The target was a type II toxin-antitoxin system PemK/MazF family toxin from Bacteroidota.

Target sequence: MDKGSIVLTKFPFTDLSASKRRPAVIVSKVDPSNPDVIVAFISSGVSTQVSAADFVLPDNHPDFGLTGLKKSSVFKMDKLATLDKSIFSGELGNVTPAIFEQLKDKLRSALDL

Starting minibinder sequence: GLSPKERRELFEKAVNAAKENGDKVIDSVEVDGEFVALLTDNKMLYIFGGKITAIFRLNDDEFEEAKKRIEKIKKKQ

Modelled complex:
């Protein structure tokens, strides 16, 4: 488990659900001495949504299979949360270094860096 | 879940975070003894729990969903 790992976790959003599990990508350094990581929310299904902080990964992308995601997805790099690793239900997969660089570009844009 | 004391402390922490950001809280709820959620007039959603901390800027649709959801949860309490 490291930066770019995709995890499944209970992660409330606007539905305020304590029970729904959602995919998220780890964007912070993973340190065994620190239980917390920062993740970005992943929404399944691609719609007409357009946000500067969104990265769309279509299911026909050559590296899509490494992610463990079920279908085309949107990485929402402005929807960040600090989570204790103990709540992760599982690890689905990972993005490649090339995809992670694109995620970092979206994150820098979202943070005005 | 969280004890009543822990839930009060999380609520106070979330209110203080909103105050320091200059955000005016318009609604709030405690969810399943797991986290507190605060919604502000400038469409920020604060989620503070024992194992999760998040502060989200919401678009109009997300804001309306959060408002309706908070109201629904409060009616069950």
């Amino acid at each position: 488990m490291d930066k770019g790992s995709i995890v499944l976790t209970k992660f409330p959003f606007t539905d305020l659900s304590a029970s729904k599990r959602r995919p998220a990508v780890i964007v912070s350094k993973v340190d065994p001495s620190n239980p917390d990581v920062i993740v970005a929310f992943i929404s399944s299904g691609v719609s007409t949504q357009v946000s500067a902080a969104d990265f769309v990964l279509p299911d026909n992308h050559p590296d899509f299979g490494l992610t463990g995601l079920k279908k085309s997805s949107v990485f929402k790099m402005d929807k960040l949360a600090t989570l204790d690793k103990s709540i992760f239900s599982g690890e689905l997969g990972n993005v490649t270094p090339a995809i992670f660089e694109q995620l970092k570009d979206k994150l820098r844009s979202a943070l005005d860096l | 879940g969280l004890s009543p004391k822990e839930r009060r402390e999380l609520f106070e922490k979330a209110v203080n975070a909103a105050k320091e950001n200059g955000d005016k809280v318009i609604d709030s709820v405690e969810v399943d003894g797991e986290f507190v959620a605060l919604l502000t007039d400038n469409k920020m959603l604060y989620i503070f729990g024992g194992k999760i901390t998040a502060i989200f800027r919401l678009n109009d649709d997300e804001f309306e969903e959060a408002k309706k959801r908070i109201e629904k949860i409060k009616k069950k309490q």

All structures and outcomes here were computed rather than measured, so real binding may differ.

The first trial put aspartate in place of the binder's Glu34 and serine in place of its Thr53, and was predicted to stabilize the complex. Asp34 gave up a contact with target Ala18, while Ser53 kept the backbone hydrogen bond to target Thr82. Binder Glu65 also reached target Asp15. These contacts did not clearly explain the gain or single out either swap, and both were carried forward.

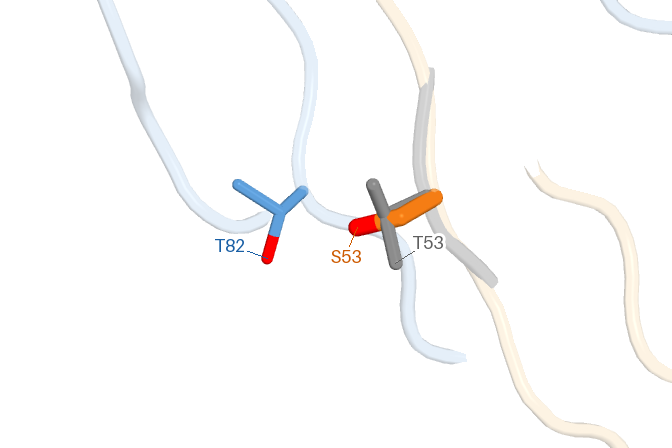
Serine in place of binder Thr53 beside target Thr82, with the old side chain gray, the new one orange and the target blue. Each close-up shows one of several predicted models, with close polar atoms joined by dashes; the text counts only contacts that most of the models share.

Leucine in place of Ile70, in the binder's second helix, was predicted to destabilize the complex relative to the best design so far. The side chain traded target Leu16 for Phe13, and binder Ala37 lost Leu16 too. Moving the side chain's branch point may have unsettled the fit around this target loop.

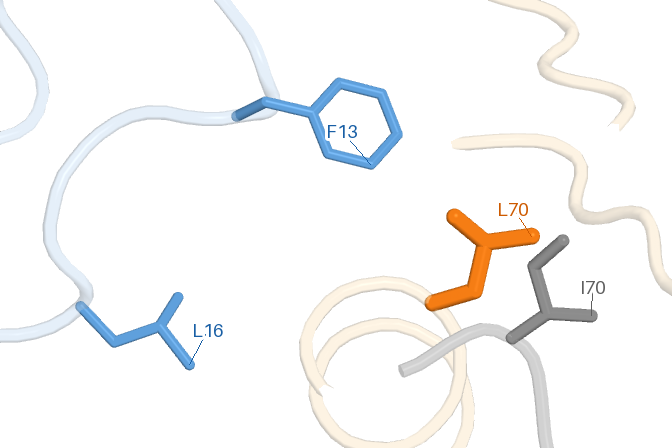
Leucine in place of binder Ile70, with target Phe13 and Leu16.

With isoleucine in place of Arg69, the complex was predicted to be much less stable. Arginine had lain against target Asp15 and Leu16 and hydrogen-bonded to the Asp15 backbone. Isoleucine met Phe13 and Thr14 instead, suggesting that a branched, nonpolar residue suited the spot beside Asp15 poorly.

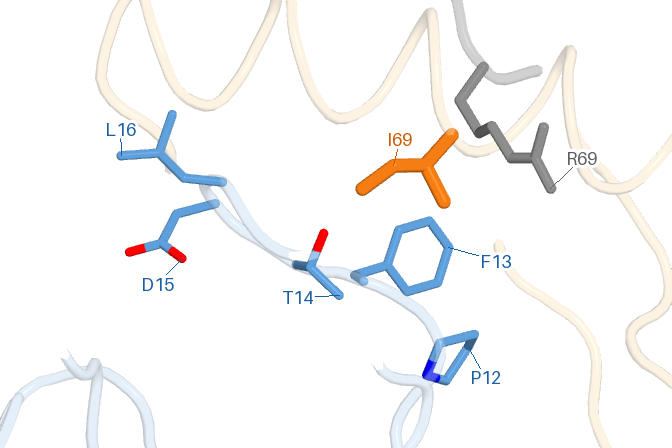
Isoleucine in place of binder Arg69, with the target loop from Pro12 to Leu16.

Tyrosine in place of Arg69 was also predicted to destabilize the complex greatly. It kept target Leu16 but lost Asp15, and the binder shifted on the target. The rigid ring probably could not follow the loop as a flexible chain had.

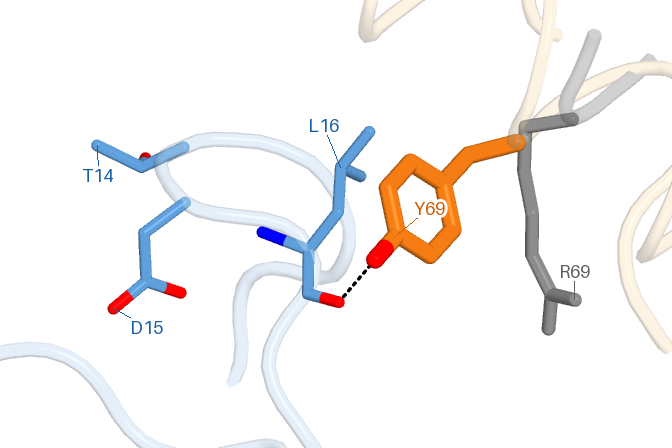
Tyrosine in place of binder Arg69, with target Thr14, Asp15 and Leu16.

The next trial, leucine in place of Ala37 and glutamine in place of Ile47, was predicted to destabilize the complex severely. These strand residues had met target Leu16 (from Ala37) and Phe11 and Pro12 (from Ile47). The variant could not be placed reliably, perhaps because of crowding at 37, polarity at 47, or both.

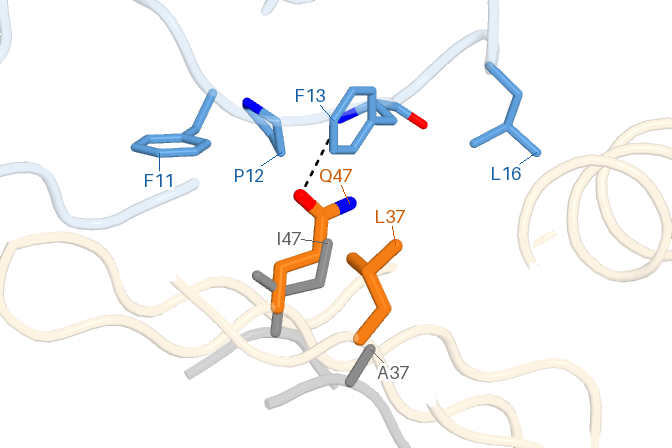
Leucine in place of binder Ala37 and glutamine in place of Ile47, with target Phe11, Pro12, Phe13 and Leu16.

Methionine in place of Ile52, on the binder's fourth strand, left predicted stability about the same and was not kept. It retained target Phe11 and Leu83 but lost Pro12, and binder Glu65 let go of target Thr14. The site seemed to tolerate another hydrophobic side chain of similar size.

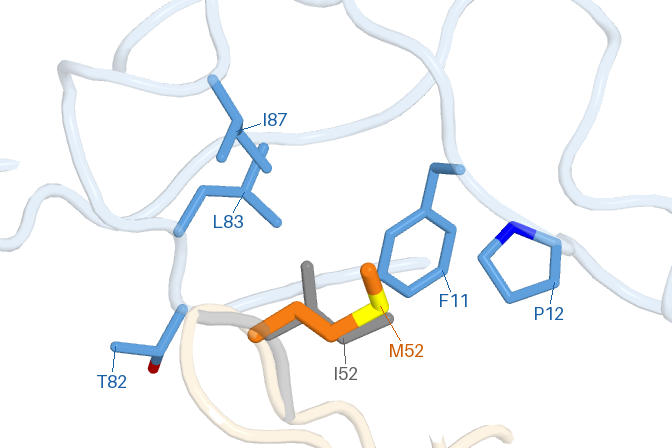
Methionine in place of binder Ile52, with target Phe11, Pro12 and Leu83.

Valine in place of Ile47 was predicted to destabilize the complex. Isoleucine had rested against target Phe11 and Pro12, whereas valine, one carbon smaller, only grazed Pro12. It likely left this hydrophobic patch underfilled.

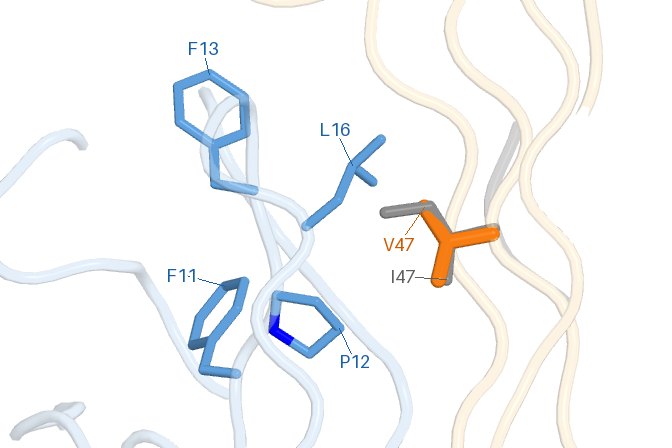
Valine in place of binder Ile47, with target Phe11 and Pro12.

Combining glutamine in place of Phe35 with glutamate in place of Lys51 was predicted to destabilize the complex sharply. Phe35 had covered target Pro12 and Leu16. Lys51 had touched target Asp84 and Ile87 and made hydrogen bonds to Ser86 and the Asp84 backbone. No dependable binding arrangement emerged, and either the lost ring or a negative charge near Asp84 could have been responsible.

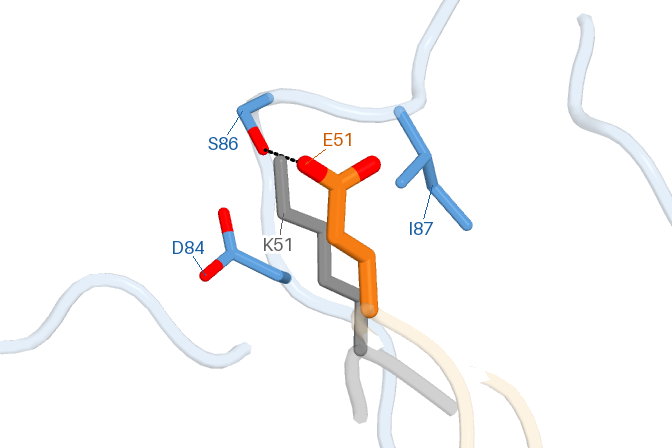
Glutamate in place of binder Lys51, with target Asp84, Ser86 and Ile87.

Aspartate in place of Glu65 brought a large predicted destabilization. Glutamate had reached from the second helix to target Thr14 and Asp15, hydrogen-bonding to the threonine. Aspartate carried the same charge but held no lasting contact, apparently being too short.

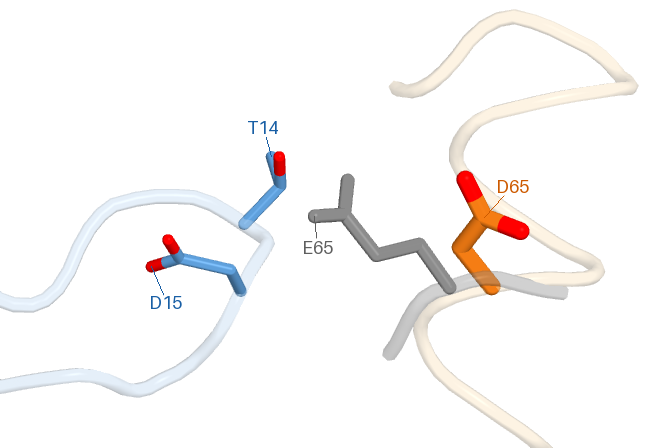
Aspartate in place of binder Glu65, with target Thr14 and Asp15.

Phenylalanine in place of the binder's Val15, with threonine in place of Ser53, was predicted to weaken the complex greatly. Val15, in the first helix, had made no consistent target contact, and Ser53 had bonded to target Thr82 through its backbone. The variant's placement was uncertain. Since threonine had been accommodated in the starting design, the new ring may have disturbed the binder's fold, though it was not tested alone.

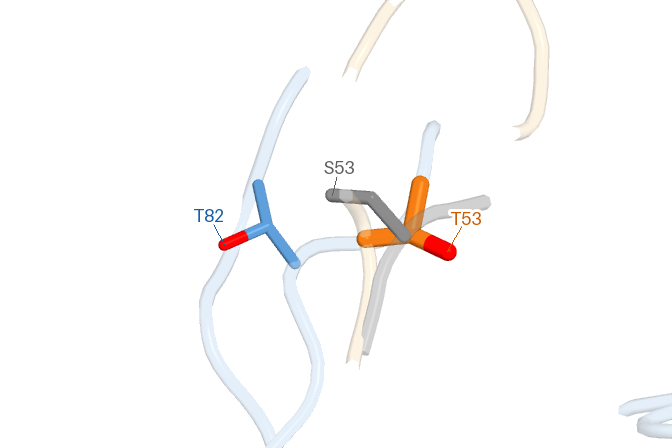
Threonine in place of binder Ser53, with target Thr82.

Glutamine in place of Arg69 was predicted to stabilize the complex, and this became the best design so far. It stayed against target Asp15 and Leu16 without arginine's hydrogen bond to the Asp15 backbone, so that bond appeared dispensable. Unlike isoleucine and tyrosine, it preserved both neighbors, perhaps because it was flexible and polar. The contacts did not show why it surpassed arginine.

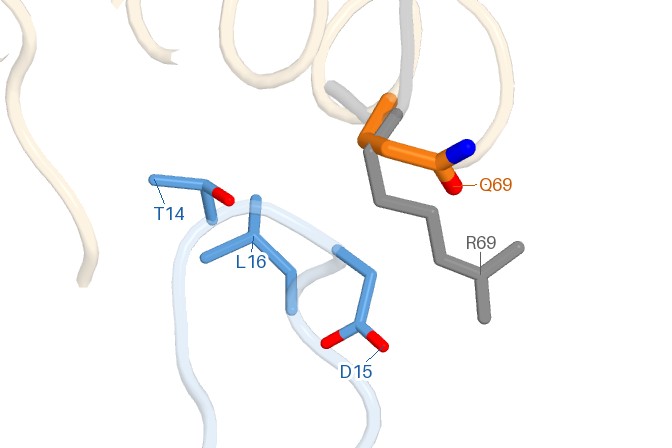
Glutamine in place of binder Arg69, with target Thr14, Asp15 and Leu16.

Tyrosine in place of Phe56, together with methionine in place of Glu65, was predicted to destabilize the complex strongly. Phe56 had sat among target Phe11, Phe13, Phe41, Lys79 and Leu80. Tyrosine gained a hydrogen bond to the Pro12 backbone but lost Phe41 and Leu80. Met65 removed a negative charge near target Asp15 but could not hydrogen-bond to Thr14. Poorer seating of the ring was one plausible cause, although the swaps were not separated.

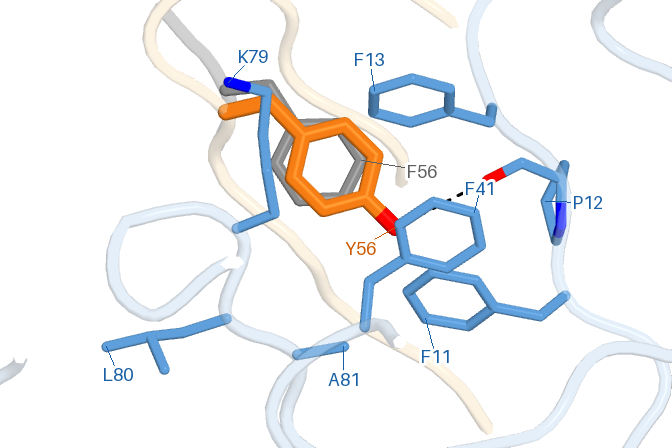
Tyrosine in place of binder Phe56, with target Phe11, Pro12, Phe13, Phe41, Lys79 and Leu80.

Leucine in place of Ile70, now alongside Gln69, was predicted to destabilize the complex by a wide margin. It met target Leu16 more fully than isoleucine had, but binder Leu45 and Glu62 lost target Thr14, and Lys51 lost target Ile87. As before, leucine seemed to disturb the surrounding fit.

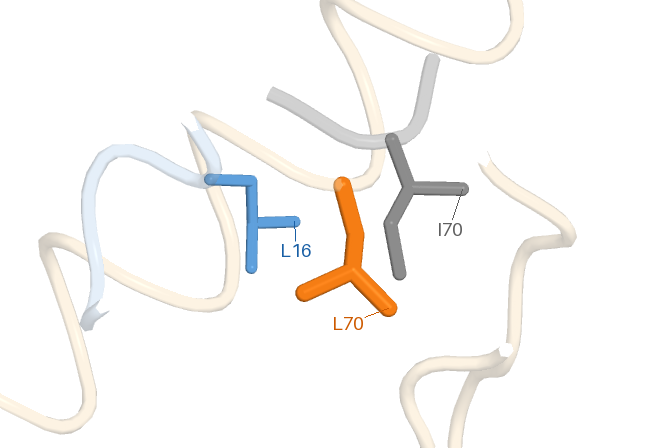
Leucine in place of binder Ile70, with target Leu16.

A large predicted destabilization followed from asparagine in place of Lys51. No trustworthy arrangement remained to compare with lysine's contacts to target Asp84, Ser86 and Ile87. This single swap suggested that the length or positive charge of this loop residue mattered, as both glutamate and asparagine lacked them.

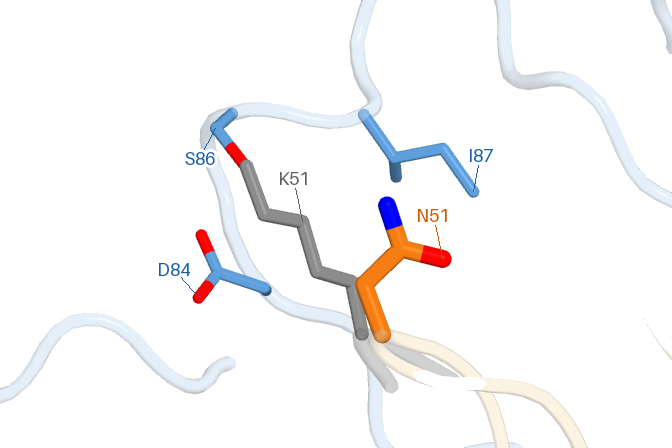
Asparagine in place of binder Lys51, with target Asp84, Ser86 and Ile87.

Tryptophan in place of Phe56 was predicted to destabilize the complex heavily. Phenylalanine had fitted the pocket around target Phe11, Phe13 and Phe41, but with tryptophan the binder could not be positioned with confidence. Read with the tyrosine variant, this suggested little room for a larger ring.

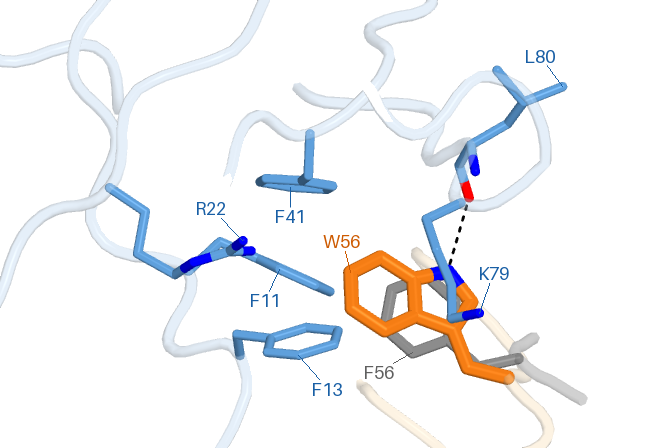
Tryptophan in place of binder Phe56, with target Phe11, Phe13, Phe41, Lys79 and Leu80.

With methionine in place of both Ala37 and Ile73, predicted stability fell steeply. Both original residues had touched target Leu16, and both methionines met Pro12 instead, while several binder residues picked up target Phe13. The longer chains may have displaced the loop, though neither could be blamed alone.

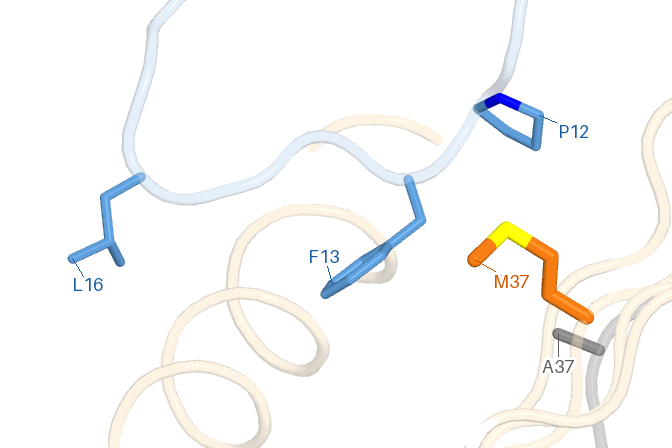
Methionine in place of binder Ala37, with target Pro12, Phe13 and Leu16.

Isoleucine in place of Ala66, paired with phenylalanine in place of Gln69, was predicted to destabilize the complex greatly. Ala66 had only brushed target Thr14, while Gln69 had lain against Asp15 and Leu16. The variant had no reliable placement. A ring at 69 recalled the tyrosine trial, but this pair could not distinguish the two swaps.

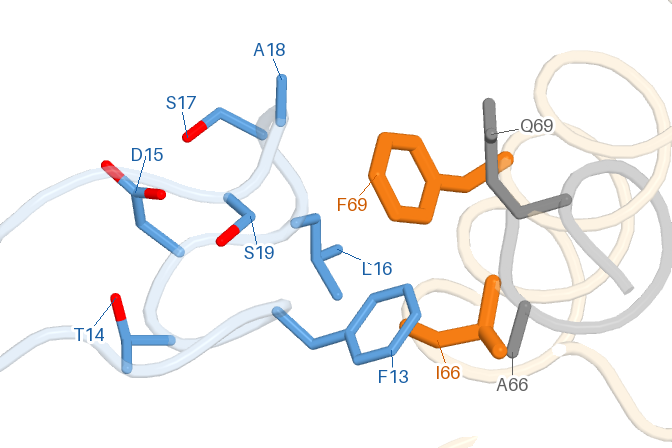
Isoleucine in place of binder Ala66 and phenylalanine in place of Gln69, with the target loop from Phe13 to Ser19.

Valine in place of Ile47, this time with Gln69 present, was predicted to destabilize the complex substantially. It again lost target Phe11 and scarcely reached Pro12, reinforcing the inference that this patch needed isoleucine's extra carbon.

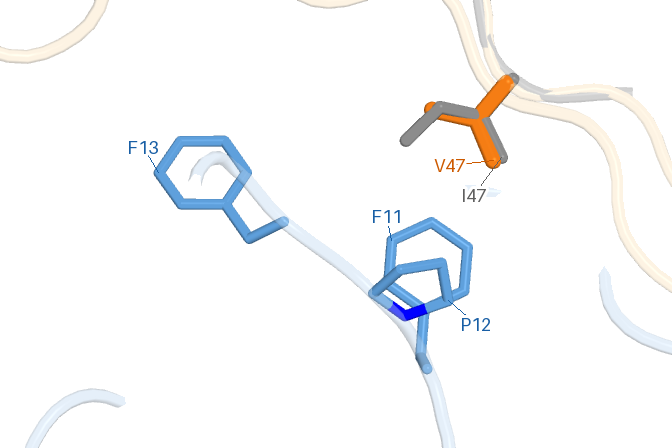
Valine in place of binder Ile47, with target Phe11, Pro12 and Phe13.

Isoleucine in place of Ala66, on its own, was predicted to stabilize the complex and was kept. Where alanine had hardly reached target Thr14, isoleucine met Phe13, Thr14 and Leu16, probably filling spare space under the loop. Binder Leu45 and Leu58 also gained target Phe13. Glu65 lost its hydrogen bond to target Thr14, so that bond was not essential here. The earlier pair's loss thus pointed to Phe69, alone or crowded against Ile66.

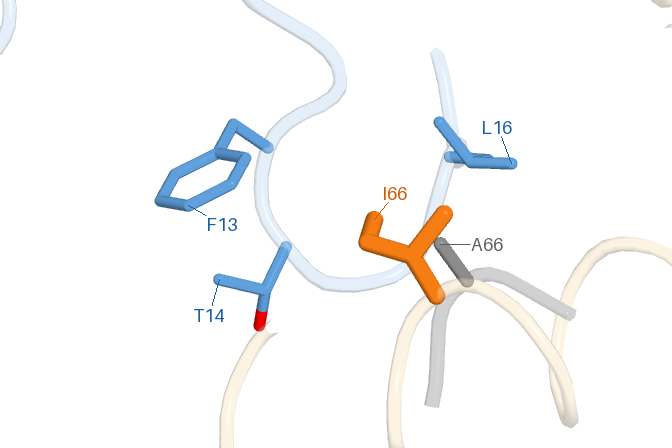
Isoleucine in place of binder Ala66, with target Phe13, Thr14 and Leu16.

That design was the best overall, carrying Asp34, Ser53, Ile66 and Gln69. Its complex was modelled confidently and predicted to be far more stable than the starting one.

Final sequence: GLSPKERRELFEKAVNAAKENGDKVIDSVEVDGDFVALLTDNKMLYIFGGKISAIFRLNDDEFEEIKKQIEKIKKKQ

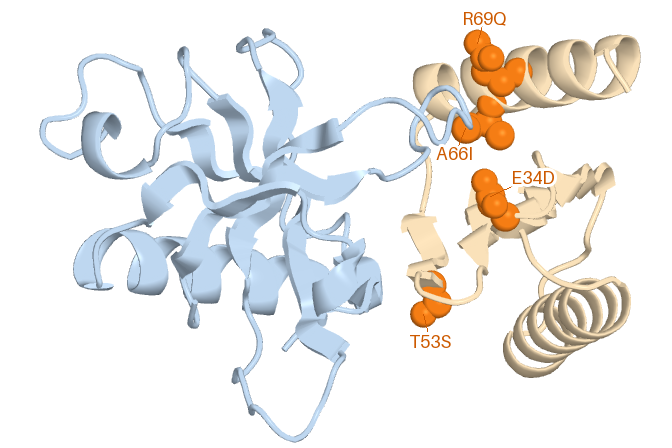
The whole final complex, with the target pale blue, the binder pale orange and the changed side chains as orange spheres.

The predictions favored a binder that paired its backbone with the target along Lys79, Thr82 and Asp84, using binder positions 57, 53 and 51, and enclosed the target loop from Phe11 to Leu16 with closely fitted hydrophobic side chains. They favored phenylalanine at 56 for the aromatic pocket, isoleucine at 47 against Phe11 and Pro12, and isoleucine at 66 against Phe13, Thr14 and Leu16. Binder Phe35, Ala37 and Ile73 completed the cover of Leu16, and position 52 accepted isoleucine or methionine. At the polar edges, the favored design had lysine at 51 near target Asp84 and Ser86, a flexible glutamine at 69 beside Asp15, and Glu62 in a salt bridge with target Lys79.

The predictions argued against larger rings at binder position 56, rings or isoleucine at 69, leucine at 70, and shorter side chains at 47, 51 or 65. Extra bulk at 37 and a polar residue at 35 also looked unfavorable, but were tried only in pairs.